# Fitting a minibinder to the loops of a bacterial cupin

An isoleucine near the C-terminus of our target, a bacterial cupin domain-containing protein, sits among leucine and aromatic side chains of the starting 63-residue minibinder. All structures and effects on binding described here are computed, not measured.

Target: MAFQSYAADVRKLALENTDFRRVLHTTGRTQLVLMCVEPGGEIGDEIHAGTDQILAFVAGRGEAILGDQRRPVAAGDVVVVPEGTRHNFVANAGEALRLYTVYSPPHHRPGTVHATKANADADTADIYS

Starting binder: SRRERIIAELRRLMAEALKLYNIGKKGFRASKGSKDNKYYMKLDVDSQAAYFYLVDELHAAEQ

Folding the sequences together gives this model.
């Protein structure tokens, strides 16, 4: 069976999204995900073994923490996180940080929706299979 | 069948790796700034690598 094609106005979807994580589409080699980080919130410290991650910021302001380096991020910025890189993303106060992100290869279960970071942190099945 | 037993064992090993991944991930975040952080980081990374190796094996066995 071949994986299905997917096309969407991803900028519009990211602006409308209120879920902390929402997996939009998954193939054998790539995964498209929306994220919304609450004002003053964070994605959380992570390291992905064997997966690169591209984050494309659509709205809000924040900070990328990449290993020991910190860098401001805002709408229009892209960050590429190679596998094995410690990373976090923190939203400034006052506005949500909205983005879409691509994992290659997939990391999360297809179709996953985490309404909040707390939901994501409690999900013990949050891994691709 | 032999194929069914292989698939069942792969799923069992994946479940074990997933448990270690959840422990490693939680520990990595909770141990930030302590000497234990490297231990949990390694558990997190190694369990992820093991898990995804097993996913590839499972997909091959299911073909």
């Amino acid at each position: 069976m071949a994986f299905q094609s997917y096309a969407a106005d991803v900028r519009k979807l990211a602006l409308e999204n209120t879920d902390f994580r929402r997996v939009l589409h998954t193939t054998g080699r790539t995964q498209l995900v929306l994220m919304c980080v609450e004002p003053g919130g964070e994605i959380g410290d992570e390291i992905h073994a064997g997966t690169d991650q591209i984050l494309a910021f659509v709205a809000g302001r924040g900070e990328a923490i990449l290993g020991d380096q910190r860098r401001p991020v805002a709408a229009g910025d892209v960050v590429v996180v190679p596998e094995g890189t410690r990373h976090n993303f923190v939203a400034n106060a006052g506005e949500a940080l909205r983005l879409y992100t691509v994992y290659s290869p997939p990391h999360h279960r297809p179709g996953t929706v985490h309404a909040t970071k707390a939901n994501a942190d409690a999900d013990t099945a949050d891994i691709y299979s | 069948s032999r194929r069914e037993r292989i698939i069942a064992e792969l799923r069992r090993l994946m479940a074990e790796a997933l448990k270690l991944y959840n422990i490693g991930k939680k520990g990595f975040r909770a141990s930030k700034g302590s000497k234990d952080n490297k231990y949990y980081m390694k558990l997190d990374v190694d369990s992820q690598a093991a898990y995804f190796y097993l996913v590839d094996e499972l997909h091959a066995a299911e073909q």

That isoleucine is I127, and the binder meets it with L18 and Y21 from helix 1 and Y51 and F52 from helix 2. The binder also covers the target's loop from G44 to A49, where acidic D45 and E46 precede hydrophobic I47. Each variant is compared with the incumbent, the best design so far. Mutations always refer to the binder.

## 1. G33T

G33T is predicted to impair binding severely. The binder's G33 lies in the loop between its helices and has no lasting contact with the target, yet with threonine the complex cannot be modelled reliably. Contacts don't explain this; the loop may need a backbone shape that glycine adopts more easily.

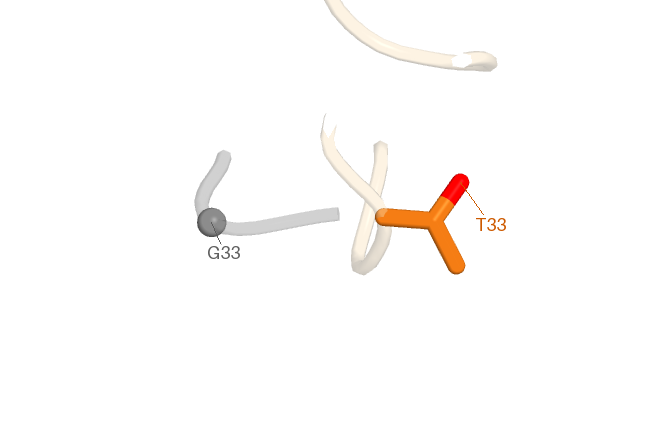
G33T overlaid on the incumbent's pose, with the old side chain gray, the new one orange and no target residue (blue in close-ups) near enough to draw. Dashes in these pictures mark polar contacts in a single prediction; a bond that most other predictions lack is treated as absent in the text.

## 2. R29S

R29S is a poorer predicted binder. From helix 1, the arginine rests against the target's G44, hydrogen-bonds to the D45 backbone and forms salt bridges with E46 and D121, despite the positive K117 nearby. Short, neutral serine keeps none of this, and a new hydrogen bond from binder N37 to target R86 apparently cannot compensate.

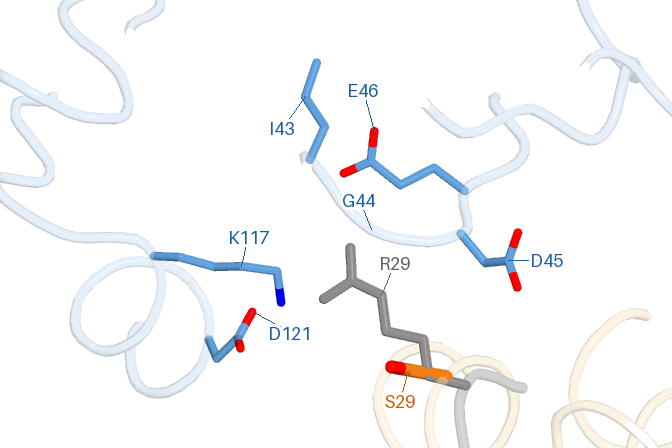
R29S with target G44, D45, E46, K117 and D121.

## 3. D44V

D44V is expected to be a much weaker binder. The aspartate, on helix 2, only grazes the target's I47. Valine might seem a natural partner for isoleucine, but the variant has no dependable placement on the target, so contacts offer no explanation.

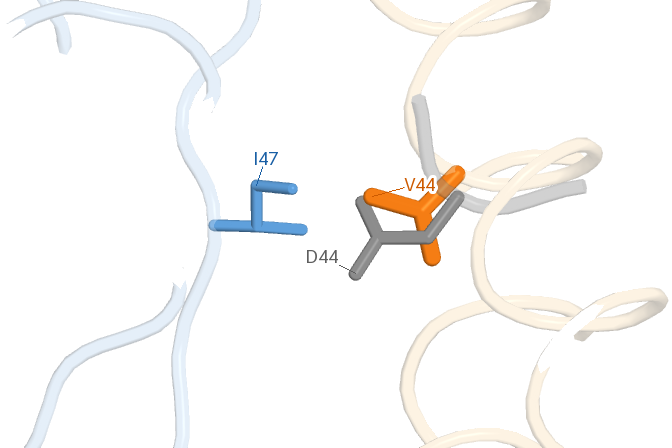
D44V beside target I47.

## 4. H59K

H59K leaves predicted binding about the same. Near the end of helix 2, histidine brushes the target's Y128 and S129, while lysine brushes only Y128. Binder Y51 loses its hydrogen bond to the Y128 backbone at no evident cost. The starting design remains the incumbent.

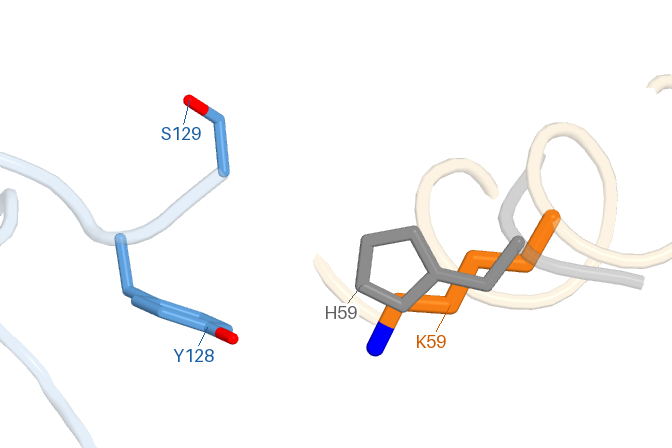
H59K with target Y128 and S129.

## 5. A49L

A49L is neither a better nor a poorer predicted binder. On helix 2, leucine turns a glancing contact with the target's own A49 into proper packing. An alanine may offer too little surface for that to matter, and the mutation is not kept.

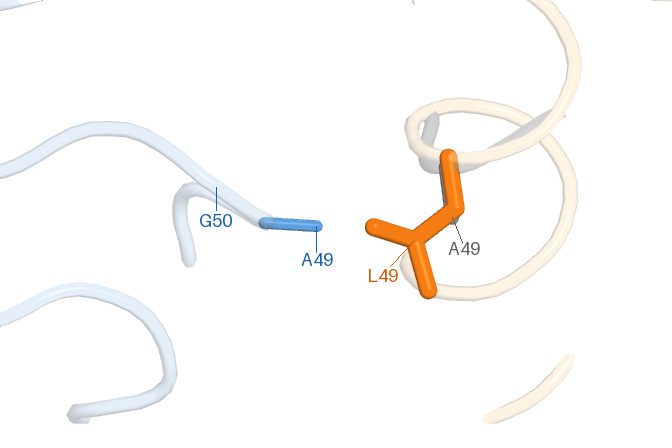
Binder A49L with target A49 and G50.

## 6. D44Q

D44Q is predicted to destabilize the complex greatly. Glutamine, like aspartate, hardly reaches the target's I47, but hydrogen bonds shift elsewhere. Binder Y21 loses its bond to H107, while Q48 and Y51 lose theirs to the backbones of I47 and Y128. New bonds from binder N37 to R86 and Q48 to H107 seem a poor exchange.

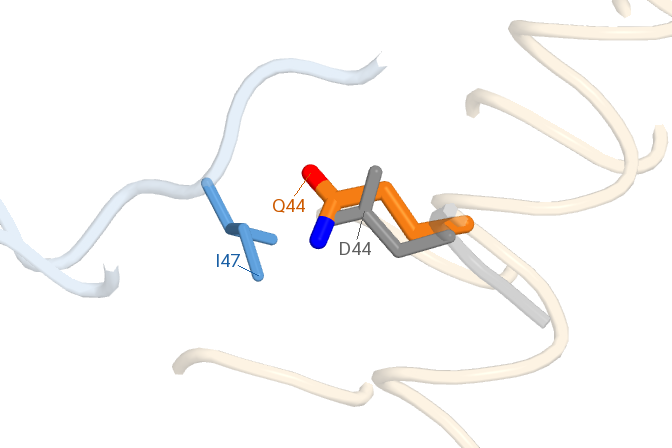
D44Q beside target I47.

## 7. V55F

V55F is predicted to improve binding. Valine on helix 2 scarcely meets the target's Y128 and S129, whereas phenylalanine lies against both. The larger ring probably fills a gap and extends the aromatic patch formed by binder Y51 and F52. This variant becomes the incumbent.

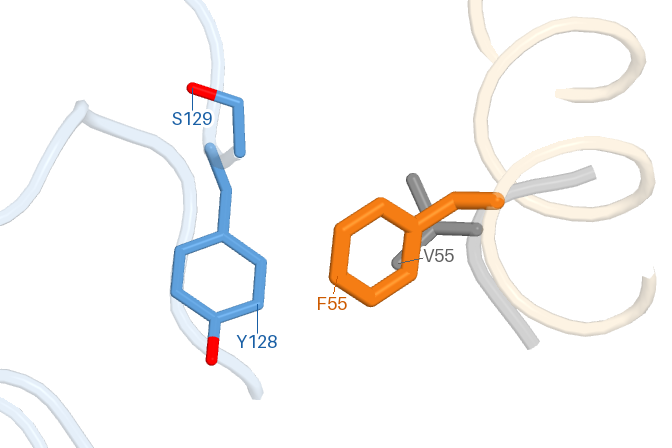
V55F with target Y128 and S129.

## 8. R29H

R29H is a far poorer predicted binder. Histidine retains contact with the target's D45 but gives up arginine's backbone hydrogen bond and salt bridges, probably because it is shorter and mostly uncharged. Neighbours suffer too: binder F28 loses contact with E46, and K32 loses its salt bridge to D45.

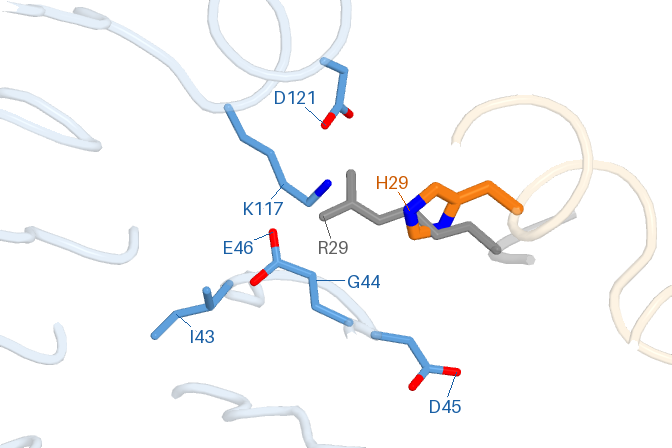
R29H with target G44, D45, E46, K117 and D121.

## 9. M41R

M41R is expected to weaken binding sharply. Methionine on helix 2 nestles against the target's I47 and R86, and with arginine no credible bound arrangement emerges. A positive charge beside a hydrophobic residue and another arginine is a plausible cause.

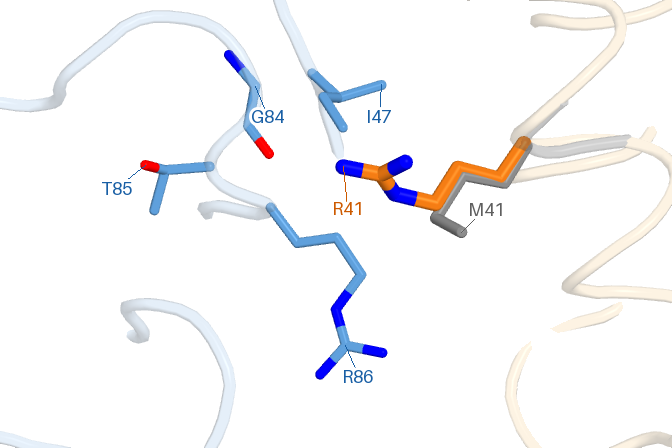
M41R overlaid on the incumbent's pose, with target I47, G84, T85 and R86.

## 10. F55S

F55S is predicted to destabilize the complex. Serine replaces the ring's packing against target Y128 and S129 with a faint touch on S129. Binder Y51 gains contact with S129 but loses its hydrogen bond to the Y128 backbone. As with valine, a small side chain seems to leave this space underfilled.

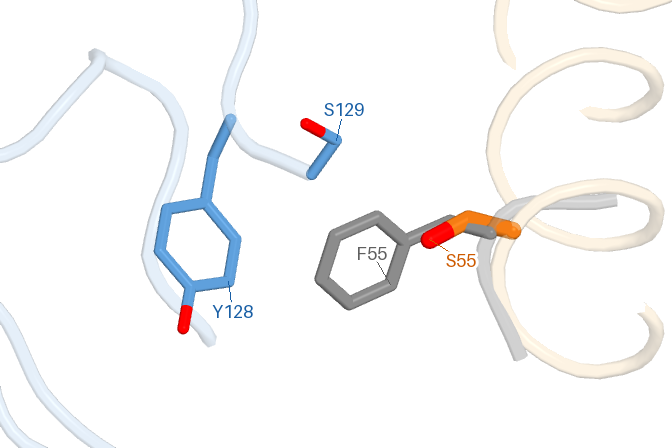
F55S with target Y128 and S129.

## 11. F55R

F55R is expected to be a weaker binder. Arginine is long enough to contact the target's S129 and hydrogen-bond to the Y128 backbone, but it lacks phenylalanine's packing against Y128. Binder F52 also loses that tyrosine, and Y51 changes contacts as it does with serine. Nonpolar surface appears to matter here as well as reach.

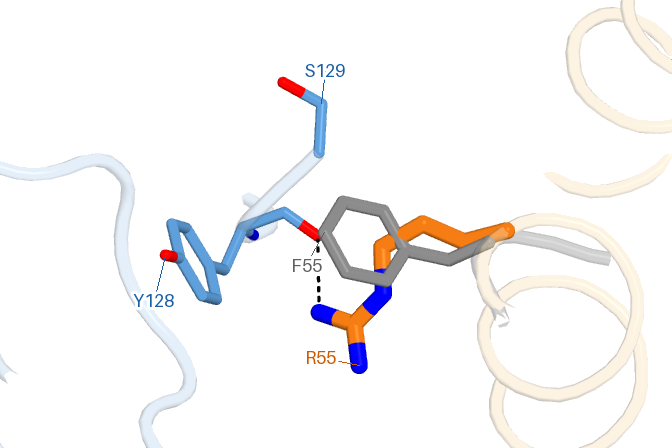
F55R with target Y128 and S129.

## 12. Q48L

Q48L is a much poorer predicted binder. From helix 2, glutamine hydrogen-bonds to the backbone of target I47 and A49 and sits against H48 and A49. The leucine variant's position on the target is uncertain. Though similar in size, leucine has no amide, so it would likely leave those backbone groups without partners.

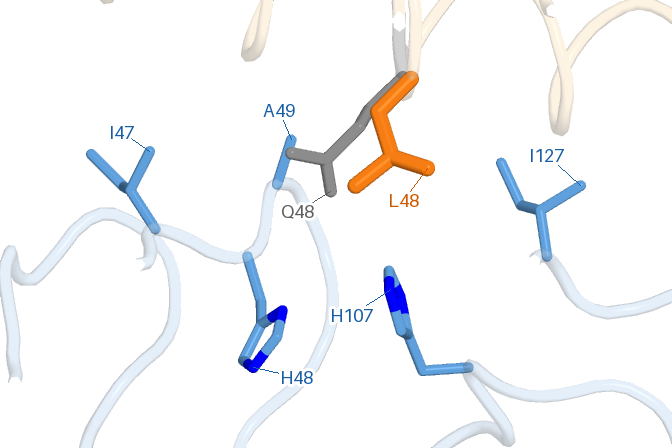
Q48L overlaid on the incumbent's pose, with target I47, H48, A49, H107 and I127.

## 13. K32H

K32H is predicted to impair binding heavily. The lysine, in the binder's loop, forms a salt bridge with target D45, although the positive R70 is close. Histidine yields no trustworthy model of the complex, and probably lacks the reach and charge to hold the aspartate.

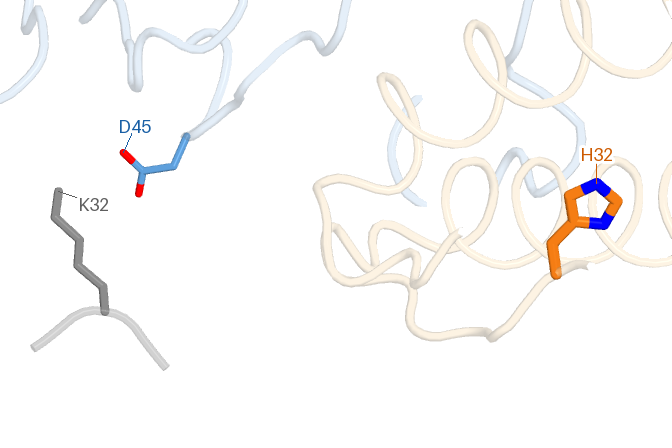
K32H overlaid on the incumbent's pose, with target D45.

## 14. D44Y

D44Y is expected to be a stronger binder. Where aspartate only skims the target's I47, tyrosine lies along E46 and I47 and hydrogen-bonds to the I47 backbone. Binder K25 gains a salt bridge to E46 and F28 reaches I47, while packing is lost between R29 and D45, M41 and R86, and Q48 and H48.

Valine and glutamine also remove the negative charge, so the benefit more likely comes from tyrosine's broad ring and hydrogen bond. D44Y joins V55F in the incumbent.

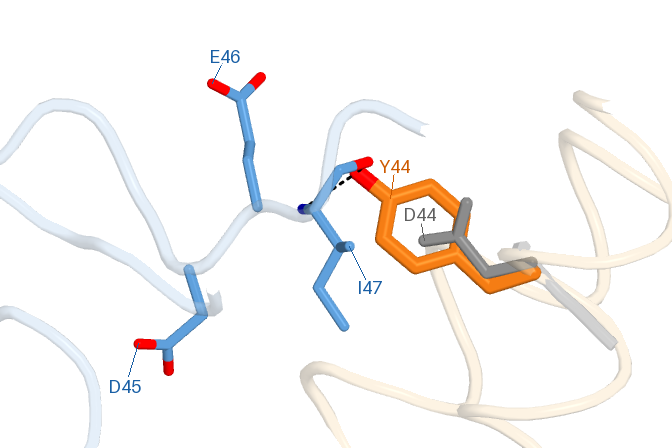
D44Y with target D45, E46 and I47.

## 15. F28M

F28M is a poorer predicted binder. On helix 1, methionine touches the same target residues as phenylalanine: D45, E46, I47 and R86. Binder R29 and M41 even regain their packing with D45 and R86. The contacts don't account for the decline, though a rigid ring may fit this surface better than a flexible chain.

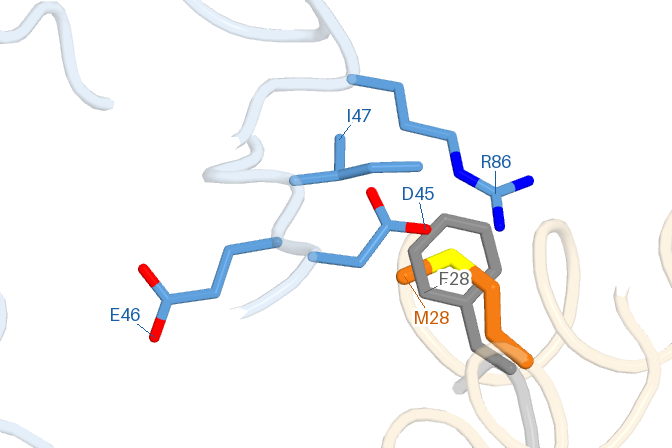
F28M with target D45, E46, I47 and R86.

## 16. R29K

R29K is predicted to impair binding. Lysine preserves the charge and the hydrogen bond to the target's D45 backbone, but loses the G44 contact and the salt bridges to E46 and D121. Binder K25 lets go of E46 too. Charge alone seems insufficient: arginine's broad guanidinium group can engage several partners at once.

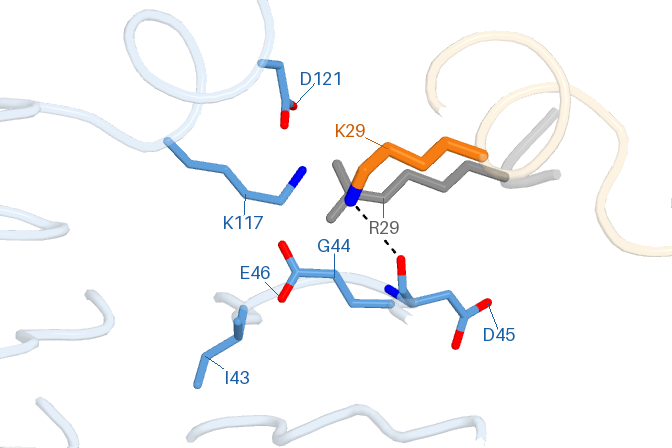
R29K with target G44, D45, E46, K117 and D121.

## 17. R29Y

R29Y is expected to be a far weaker binder, with no well-defined position on the target. Neutral tyrosine cannot replace arginine's salt bridges to target E46 and D121, and its ring may crowd the loop. Like serine, histidine and lysine, it points to a specific need for arginine.

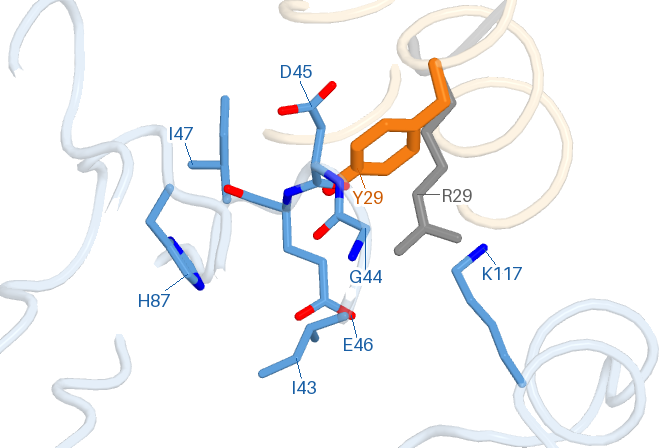
R29Y overlaid on the incumbent's pose, with target G44, D45, E46, H87 and K117.

## 18. A49L

A49L, now alongside Y44 and F55, makes no appreciable difference to predicted binding. Leucine again sits more snugly than alanine against the target's A49, again without benefit. The incumbent keeps its alanine.

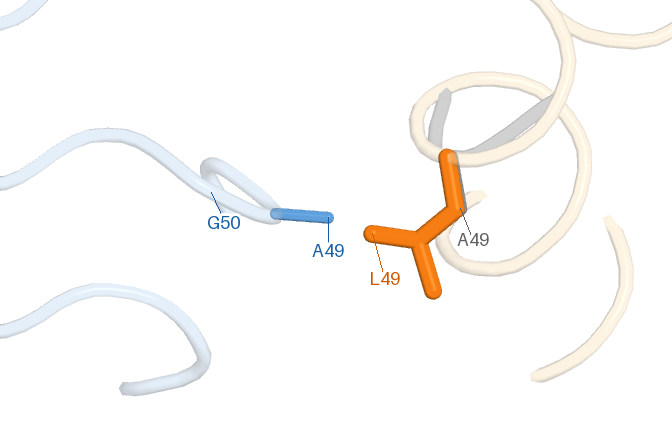
Binder A49L with target A49 and G50.

## What the target wants

The best design is D44Y+V55F, a far better predicted binder than the start, with a confidently modelled interface.

Final binder: SRRERIIAELRRLMAEALKLYNIGKKGFRASKGSKDNKYYMKLYVDSQAAYFYLFDELHAAEQ

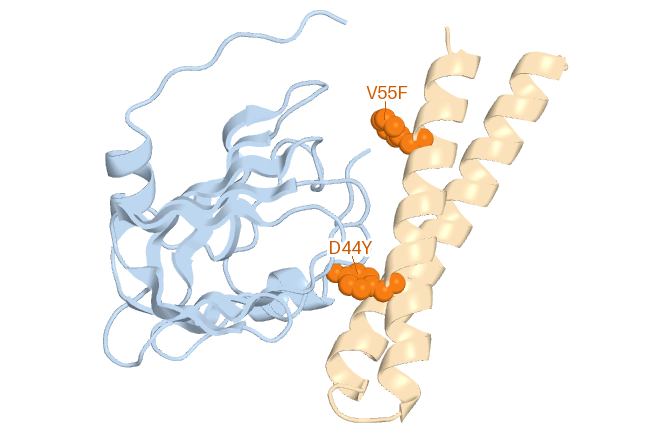
The final complex, with the target pale blue, the binder pale orange and the side chains changed from the start as orange spheres.

Against the target's acidic residues, the predictions favor arginine at binder position 29 for E46 and D121, and lysine at 32 for D45, with K25 also pairing with E46. Around target I47, they favor phenylalanine at 28, methionine at 41 and tyrosine at 44, plus glutamine at 48 to bond to the loop's backbone.

At the target's tail, they favor phenylalanine at 55 against Y128 and S129. Binder L18, Y21, Y51 and F52 cover I127, N22 bonds to the T124 backbone, and V45 rests on I47, though these positions are never varied.

Binder positions 49 and 59 tolerate the mutations tried, without predicted gain. The predictions argue against replacing R29, even with lysine, and against threonine at 33, arginine at 41, valine or glutamine at 44, leucine at 48, and small or charged side chains at 55.